The starting design is an 85-residue helical minibinder set against a THIF-type NAD/FAD binding fold domain-containing protein from Bacillales.

Target sequence: MYYPTIDLSSNYSRNFFNIVQVGAGGNGGYLVQRLSKLLYALSEKDKNLEFSYKIIDGDIVEPKNLQRQPFISQDLDQPKAKVLAERYSNAYQIPIFYKDEYINSPDNLHELFNIEYSFGSPIQILIGCVDNNASRQIMHKYFESSNTIIYLDSGIDSVDPEASKESGYSGQVVCGYRRSSKTILAPVGGVYENILTDKDSRLPMEACGQQVVNYPQRMQTNEMAALIMNGYLNTILADHEIVSHYTNFNARNNIVSPTYLTKDMVS

Starting design: GEYYLEQLKRLKELKDKYSDNIEKLHEELRQLLRDFVEKYGLDPSEIDDFENVNLSNYMSDVKAGAHRLFEDAFWTLHRLYKLAQ

Structure prediction before any mutation:
Amino acid sequence: MYYPTIDLSSNYSRNFFNIVQVGAGGNGGYLVQRLSKLLYALSEKDKNLEFSYKIIDGDIVEPKNLQRQPFISQDLDQPKAKVLAERYSNAYQIPIFYKDEYINSPDNLHELFNIEYSFGSPIQILIGCVDNNASRQIMHKYFESSNTIIYLDSGIDSVDPEASKESGYSGQVVCGYRRSSKTILAPVGGVYENILTDKDSRLPMEACGQQVVNYPQRMQTNEMAALIMNGYLNTILADHEIVSHYTNFNARNNIVSPTYLTKDMVS
Amino acid sequence: GEYYLEQLKRLKELKDKYSDNIEKLHEELRQLLRDFVEKYGLDPSEIDDFENVNLSNYMSDVKAGAHRLFEDAFWTLHRLYKLAQ
Repeated sequence: MYYPTIDLSSNYSRNFFNIVQVGAGGNGGYLVQRLSKLLYALSEKDKNLEFSYKIIDGDIVEPKNLQRQPFISQDLDQPKAKVLAERYSNAYQIPIFYKDEYINSPDNLHELFNIEYSFGSPIQILIGCVDNNASRQIMHKYFESSNTIIYLDSGIDSVDPEASKESGYSGQVVCGYRRSSKTILAPVGGVYENILTDKDSRLPMEACGQQVVNYPQRMQTNEMAALIMNGYLNTILADHEIVSHYTNFNARNNIVSPTYLTKDMVS
Repeated sequence: GEYYLEQLKRLKELKDKYSDNIEKLHEELRQLLRDFVEKYGLDPSEIDDFENVNLSNYMSDVKAGAHRLFEDAFWTLHRLYKLAQ
């Protein structure tokens, strides 16, 4: 059984991956260690691999985060993005940077992707690890205005304390892709169009101080989302390929359902 | 290796020491990168972009500018480390 893949490889003098991650709480928090380890390991193996990895999140570590997110008591009152970027930059002795801000427009993303040292044609990777559709709408706009970009987004269901113990285990990871100003793989807002029409969603700074305590997410579902995202990233970074469009999963039933590429998508 | 880790520590110390003086920070970071290039016999042109940074772009917000200069130096140092291997 064979499924078509997207070949990202080129004859550039250097392979340069320009990576911006939005969100460092649940899904994003568990991704930081995994992706940092991957970047370290690949960099030791391939001296031609270049990367920039920047994390943006405006949240501060609060007591409620210690239960389900990858923070410890020493992290309290510090920016989430700072804590994780510095922790794993120190652990692997590689450059991992941060901004302790929320995105509020595509310009925030443009600034983060702007590297003074342009060498070759970098592959831009936007990683979305947010819990709100307003932020996804900003990332969607940035994706659609980009010439060439990979947009990997993860989202999980909230826990519904009134429904059942089975709630909060479902999620998805969607890999959007543009090349030469053409969308080849629809991003998360193209696969799940309700994301783009959600007018009730608020940016984090607009909802600051609202009660989000102890809900809505399960640690196991956050961790599984991060694992699946890092699987996509490994294949992109190590093999220069995209092999799946999106993946649905459930961390309780251990179901993983990929949507493979079709010949029409890759021709 | 061990020399890369020593220079990375030095880089972080320079950022802390000169975070309010962009010109001095740039001077010290350039020297750190030159020392690394000389240590491993690397091509001096590998650091031209950092050597010739236009500091006026960093002066409007000294805190942000110093942090950005630190990031550029760290990224450059890691790239030099990979070239040296």

Every structure and every effect on binding described here is computed, not measured.

The binder's fourth helix does most of the touching. Its Glu71, Phe74 and His78 cover a patch formed by target Ile94, Pro95 and Phe97, while its Asp72 and Trp75 reach Tyr117 in a target loop. From the first helix, binder Tyr4 and Leu5 meet target Gln93.

## F74N

Problem: Binder Phe74 rests on target Ile94, Pro95 and Phe97. What happens when F74N puts a small amide there?

Solution: Predicted affinity is far lower, and the binder cannot be placed reliably. Asparagine probably cannot cover this nonpolar patch as the ring does.

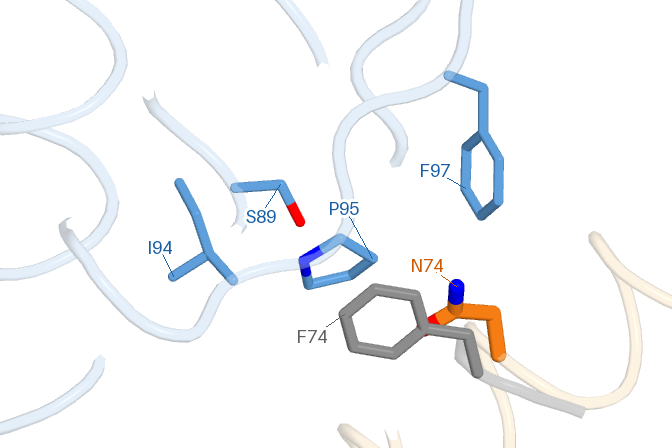
F74N, with the old side chain in gray, the new in orange, and target Ser89, Ile94, Pro95 and Phe97 in blue. Each close-up shows one of several predicted models, with close polar atoms joined by dashes; the text goes by what most predictions agree on, which may be fewer bonds.

## E71W

Problem: Binder Glu71 lies against target Phe97. How does E71W, offering an aromatic partner, fare?

Solution: It badly underperforms the start in silico. No dependable pose emerges, so it is only a guess that tryptophan is too bulky.

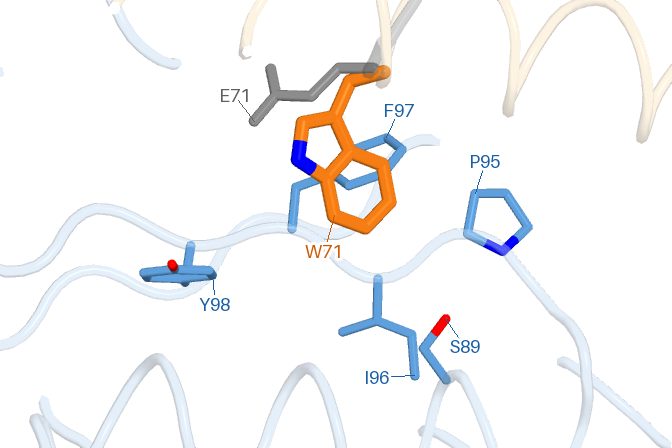
E71W, laid onto the earlier design's pose, with target Ser89, Pro95, Ile96, Phe97 and Tyr98.

## Q85N

Problem: The binder's terminal Gln85 only grazes target Glu44. Does shortening it with Q85N matter?

Solution: The variant ranks lower, and the start remains the best design so far. The new placement is uncertain, and so faint a contact does not explain the drop.

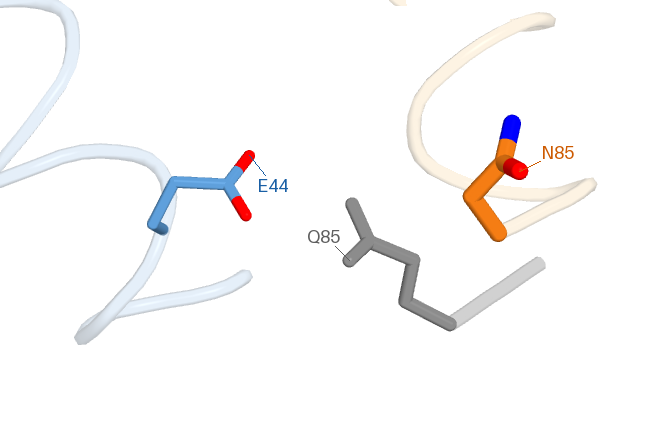
Q85N beside target Glu44.

## W75V

Problem: Binder Trp75 touches target Phe16 and Tyr117 and hydrogen-bonds to the backbone of target Phe51. What follows from the much smaller side chain of W75V?

Solution: Predicted affinity is far higher, and the mutation is carried forward. Val75 nestles against target Ser52, Pro95, Phe97 and Phe119. Elsewhere, binder Glu71 gains a salt bridge to target Lys54, binder Phe70 reaches target Phe97, and binder Asn57 hydrogen-bonds to target Glu116. A compact residue seems to let the whole helix settle against the target's strands.

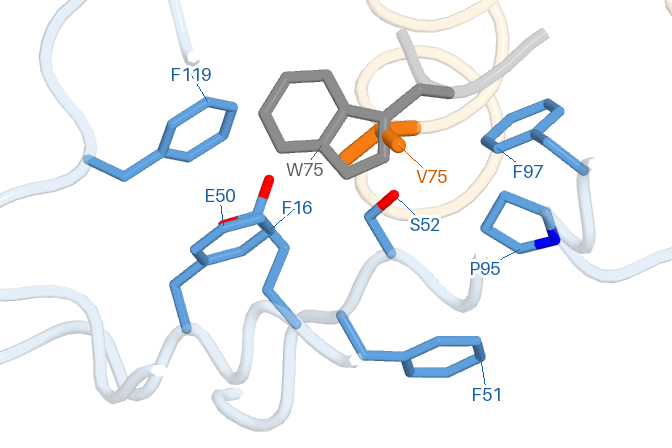
W75V among target Phe16, Phe51, Ser52, Pro95, Phe97 and Phe119.

## V75F

Problem: Binder Val75 now counts target Phe97 and Phe119 among its neighbors. What does V75F do in this aromatic company?

Solution: It is computed to be strongly unfavorable, so valine stays. Phe75 touches target Phe16, Tyr117 and Phe119, partly echoing tryptophan, and the contacts just gained by binder Asn57, Phe70 and Glu71 vanish. Both rings appear too large for the seating valine allows.

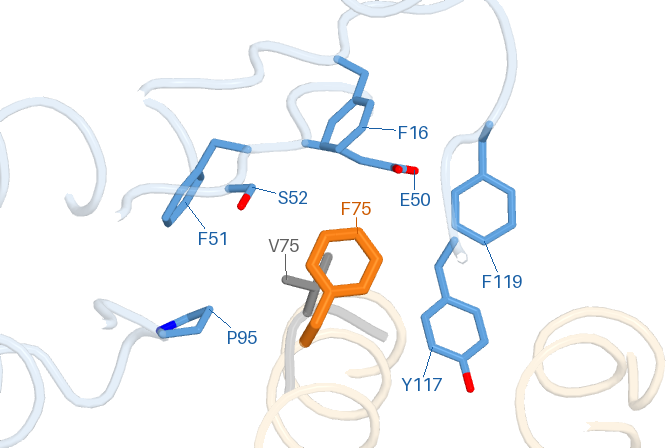
V75F among target Phe16, Ser52, Pro95, Tyr117 and Phe119.

## L83I

Problem: Binder Leu83, late in the fourth helix, makes no lasting target contact. Does moving its branch point with L83I register?

Solution: The mutation is predicted to be neutral and is not kept. Isoleucine also stays clear of the target, which likely explains the indifference.

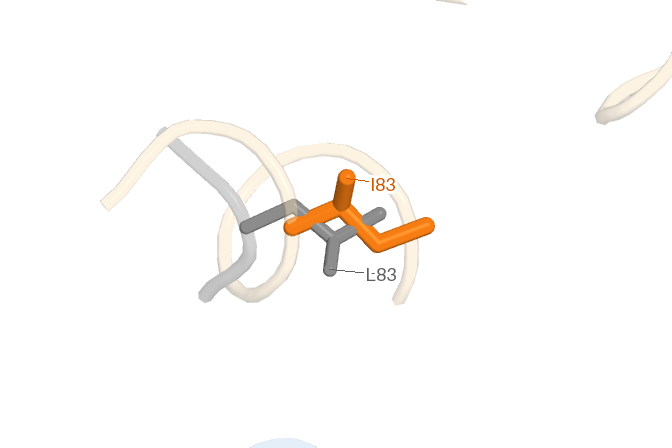
L83I, with no target residue near enough to draw.

## F74L

Problem: In the best design so far, Phe74 spans target Gln93, Ile94, Pro95 and Phe97. Can F74L, still hydrophobic, do the same job?

Solution: The variant ranks far lower and has no trustworthy pose. Since leucine and asparagine both fall short, the patch probably needs the ring's broad, flat face as well as its greasiness.

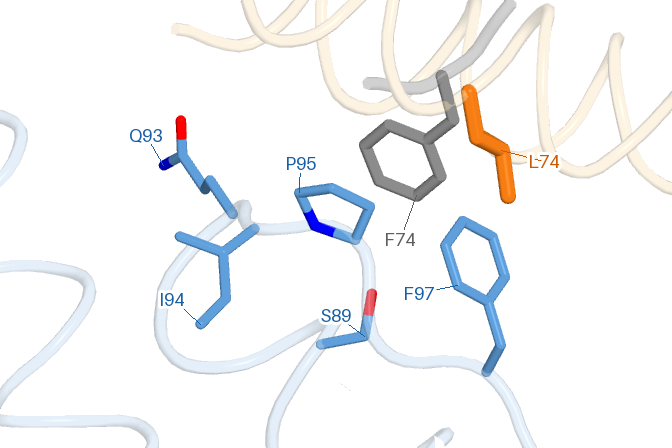
F74L with target Ser89, Gln93, Ile94, Pro95 and Phe97.

## Y4R, L5K and F36Y

Problem: Binder Tyr4 and Leu5 lean on target Gln93, with Tyr4 also hydrogen-bonding to its backbone. Binder Phe36, in the second helix, has no persistent target partner. What do Y4R, L5K and F36Y do together?

Solution: Predicted affinity is about the same, and the set is not adopted. Arg4 and Lys5 preserve the Gln93 contacts, Tyr36 remains uninvolved, and binder Tyr81 gains a hydrogen bond and packing with target Glu44. The first helix may simply tolerate various long side chains, though opposing effects could cancel.

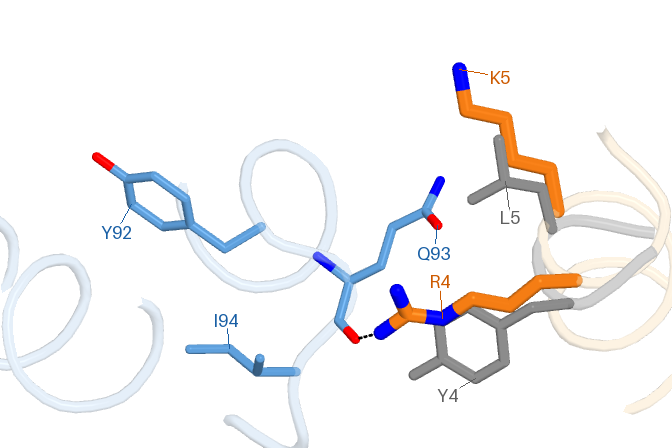
Y4R and L5K near target Tyr92, Gln93 and Ile94.

## H78L

Problem: Binder His78 sits on target Phe51, Ile94 and Pro95, all nonpolar. How does H78L suit them?

Solution: It is predicted to be deleterious, so histidine stays. Leucine keeps the same partners and binder Lys82 gains a hydrogen bond to target Ser43, but binder Val75 loses target Phe97. Perhaps the flat ring positions the helix better.

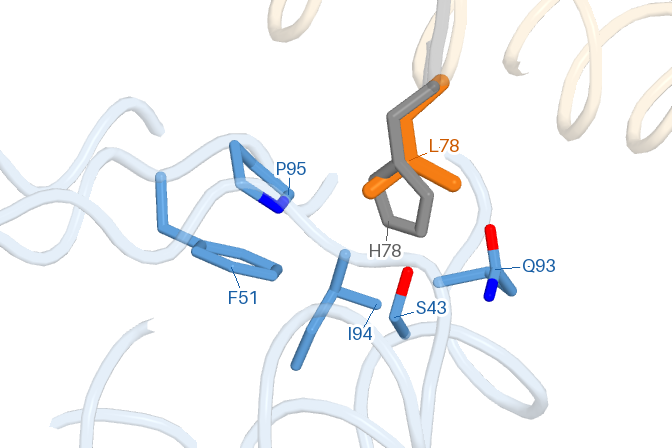
H78L with target Ser43, Phe51, Gln93, Ile94 and Pro95.

## D72F

Problem: Binder Asp72 touches target Tyr117 and hydrogen-bonds to it through its own backbone. What comes of trading charge for a ring with D72F?

Solution: The variant outperforms the best design so far in silico and takes its place. Phe72 lies along target Glu116 and Tyr117, although binder Asn57 loses its hydrogen bond to Glu116. Removing a negative charge near that glutamate plausibly helps, as may the added nonpolar surface.

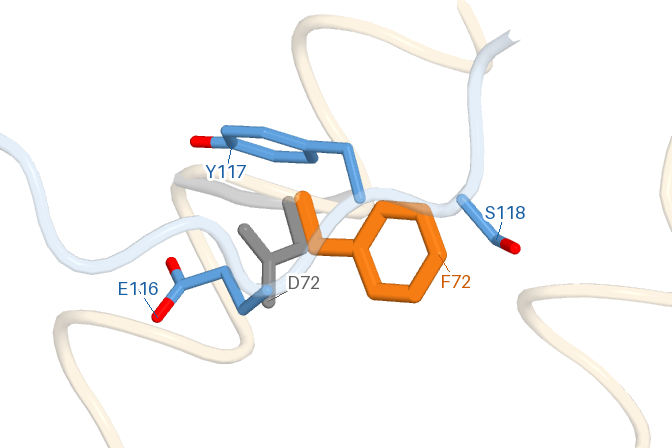
D72F beside target Glu116, Tyr117 and Ser118.

## L5K, F70Y and F72V

Problem: Binder Leu5 meets target Gln93, binder Phe70 meets target Phe97, and binder Phe72 meets target Glu116 and Tyr117. Where does combining L5K, F70Y and F72V lead?

Solution: The combination ranks higher, and all three are carried forward. Lys5 and Tyr70 retain the old partners, while Val72 touches target Ile115 and Glu116. Binder Asn57 regains its bond to Glu116, binder Arg79 hydrogen-bonds to target Tyr117, and binder Asp49 eases off target Ser118. The fit along this loop may improve, but no single mutation can take the credit.

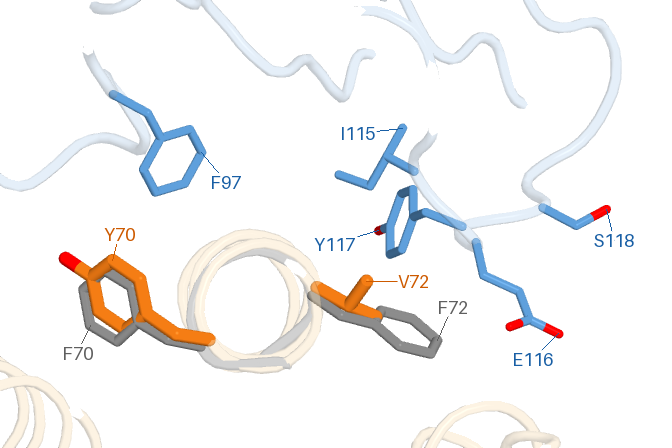
F72V and F70Y with target Phe97, Ile115, Glu116, Tyr117 and Ser118.

## N54D

Problem: Asn54, in a binder loop, just brushes target Glu116. What does the negative charge of N54D change?

Solution: Predicted affinity hardly moves, and asparagine stays. Asp54 holds no regular target contact, so its charge is presumably too exposed to water to matter.

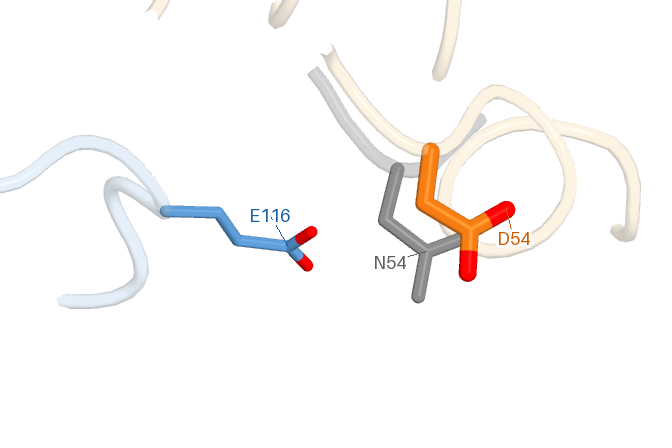
N54D near target Glu116.

## L8M

Problem: Leu8, in the binder's first helix, presses on target Gln93. How does the more flexible L8M compare?

Solution: It ranks about level and is left behind. Methionine keeps the contact, while binder Lys12 swaps a hydrogen bond with target Asn90 for a salt bridge with target Glu86, possibly an even exchange.

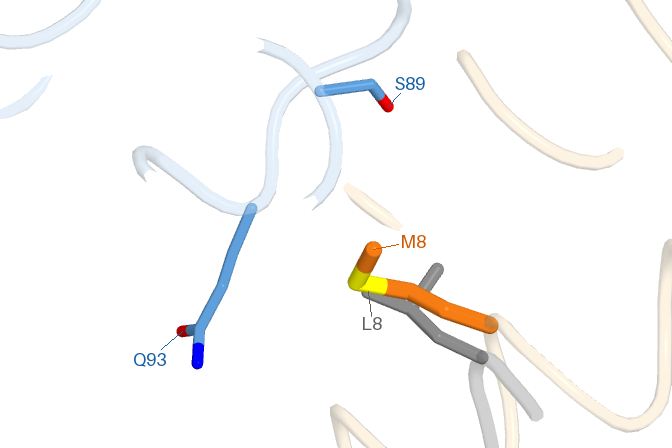
L8M with target Ser89 and Gln93.

## D49Q, V72A and R79K

Problem: Binder Asp49, in the third helix, skims target Ser118, and binder Val72 touches target Ile115 and Glu116. Binder Arg79 contacts target Glu50, Tyr117 and Phe119, close to the like charge of target Arg14. What is the net effect of D49Q, V72A and R79K?

Solution: The set is computed to be neutral and is not retained. Gln49 hydrogen-bonds to the Ser118 backbone, and binder Glu46 forms a salt bridge with Arg14. However, Ala72 gives up Ile115, and Lys79 loses Tyr117 and Phe119 while staying near Arg14. These and other gains and losses seem to balance.

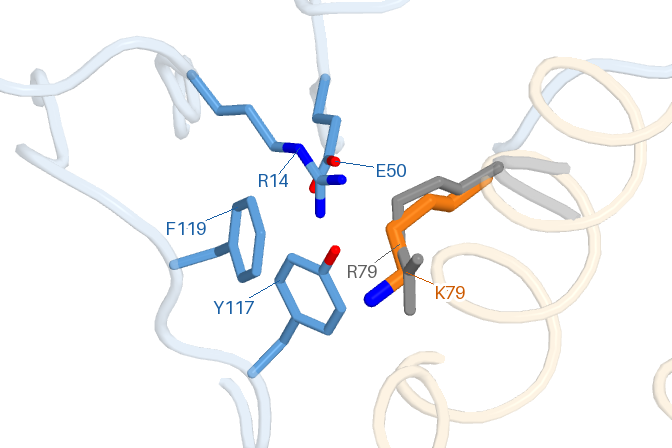
R79K with target Arg14, Glu50, Tyr117 and Phe119.

## T76I

Problem: Binder Thr76 scarcely reaches target Tyr117. What does the larger, nonpolar T76I bring?

Solution: Predicted affinity is essentially unchanged, so threonine stays. Ile76 does rest on Tyr117, but binder Arg79 loses its hydrogen bond to that residue, which may offset the new packing.

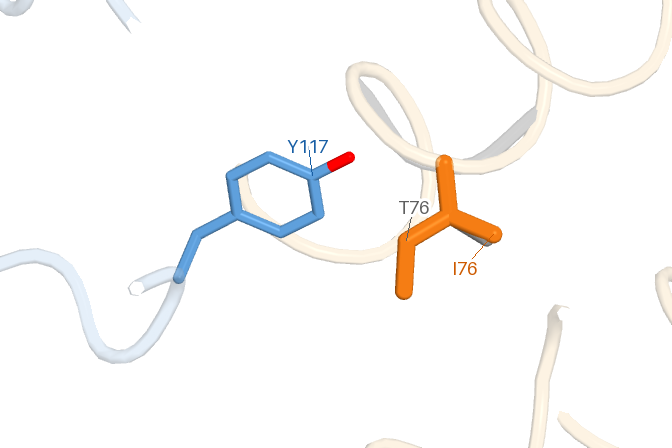
T76I beside target Tyr117.

## K82R

Problem: Binder Lys82 hydrogen-bonds to the backbones of target Ser43, Asp46 and Leu49 and forms a salt bridge with target Glu50. How does K82R fit there?

Solution: It is predicted to be neutral, and lysine stays. Arginine bonds to the backbones of target Asp46, Lys47 and Leu49, without the salt bridge. Either positive group can apparently satisfy this loop's carbonyl oxygens.

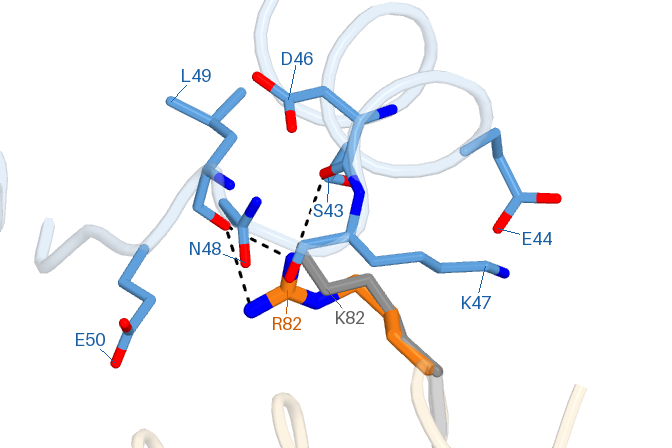
K82R with target Ser43, Asp46, Lys47, Leu49 and Glu50.

## What this target wants

The best design overall ranks far higher than the start and differs from it by L5K, F70Y, D72V and W75V.

Its sequence: GEYYKEQLKRLKELKDKYSDNIEKLHEELRQLLRDFVEKYGLDPSEIDDFENVNLSNYMSDVKAGAHRLYEVAFVTLHRLYKLAQ

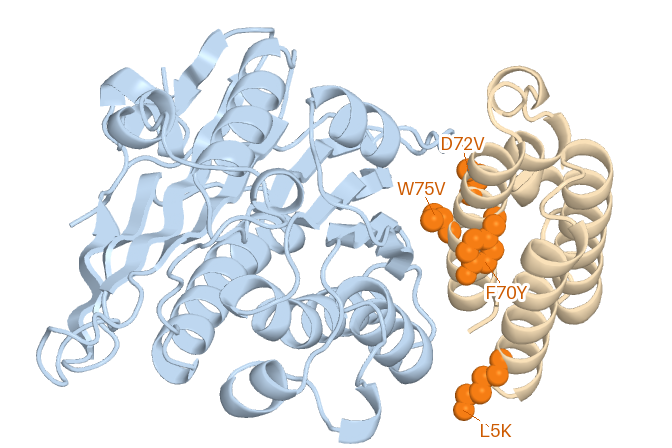
The whole final complex, with the target pale blue, the binder pale orange and side chains that differ from the start as orange spheres.

The predictions favor an interface carried by the binder's fourth helix, centered on target Ile94, Pro95 and Phe97. They prefer phenylalanine at binder position 74, compact valine at 75 and histidine at 78, with glutamate at 71 to pair with target Lys54. At binder position 72, facing the loop around target Glu116, they favor a nonpolar residue over aspartate, and it need not be large. At 82, lysine or arginine serves to engage the target backbone.

The mutations tried in the first helix and at binder positions 54, 76 and 83 are tolerated. The predictions argue against large aromatics at 71 or 75, against giving up the rings at 74 or 78 and, for unclear reasons, against asparagine at 85.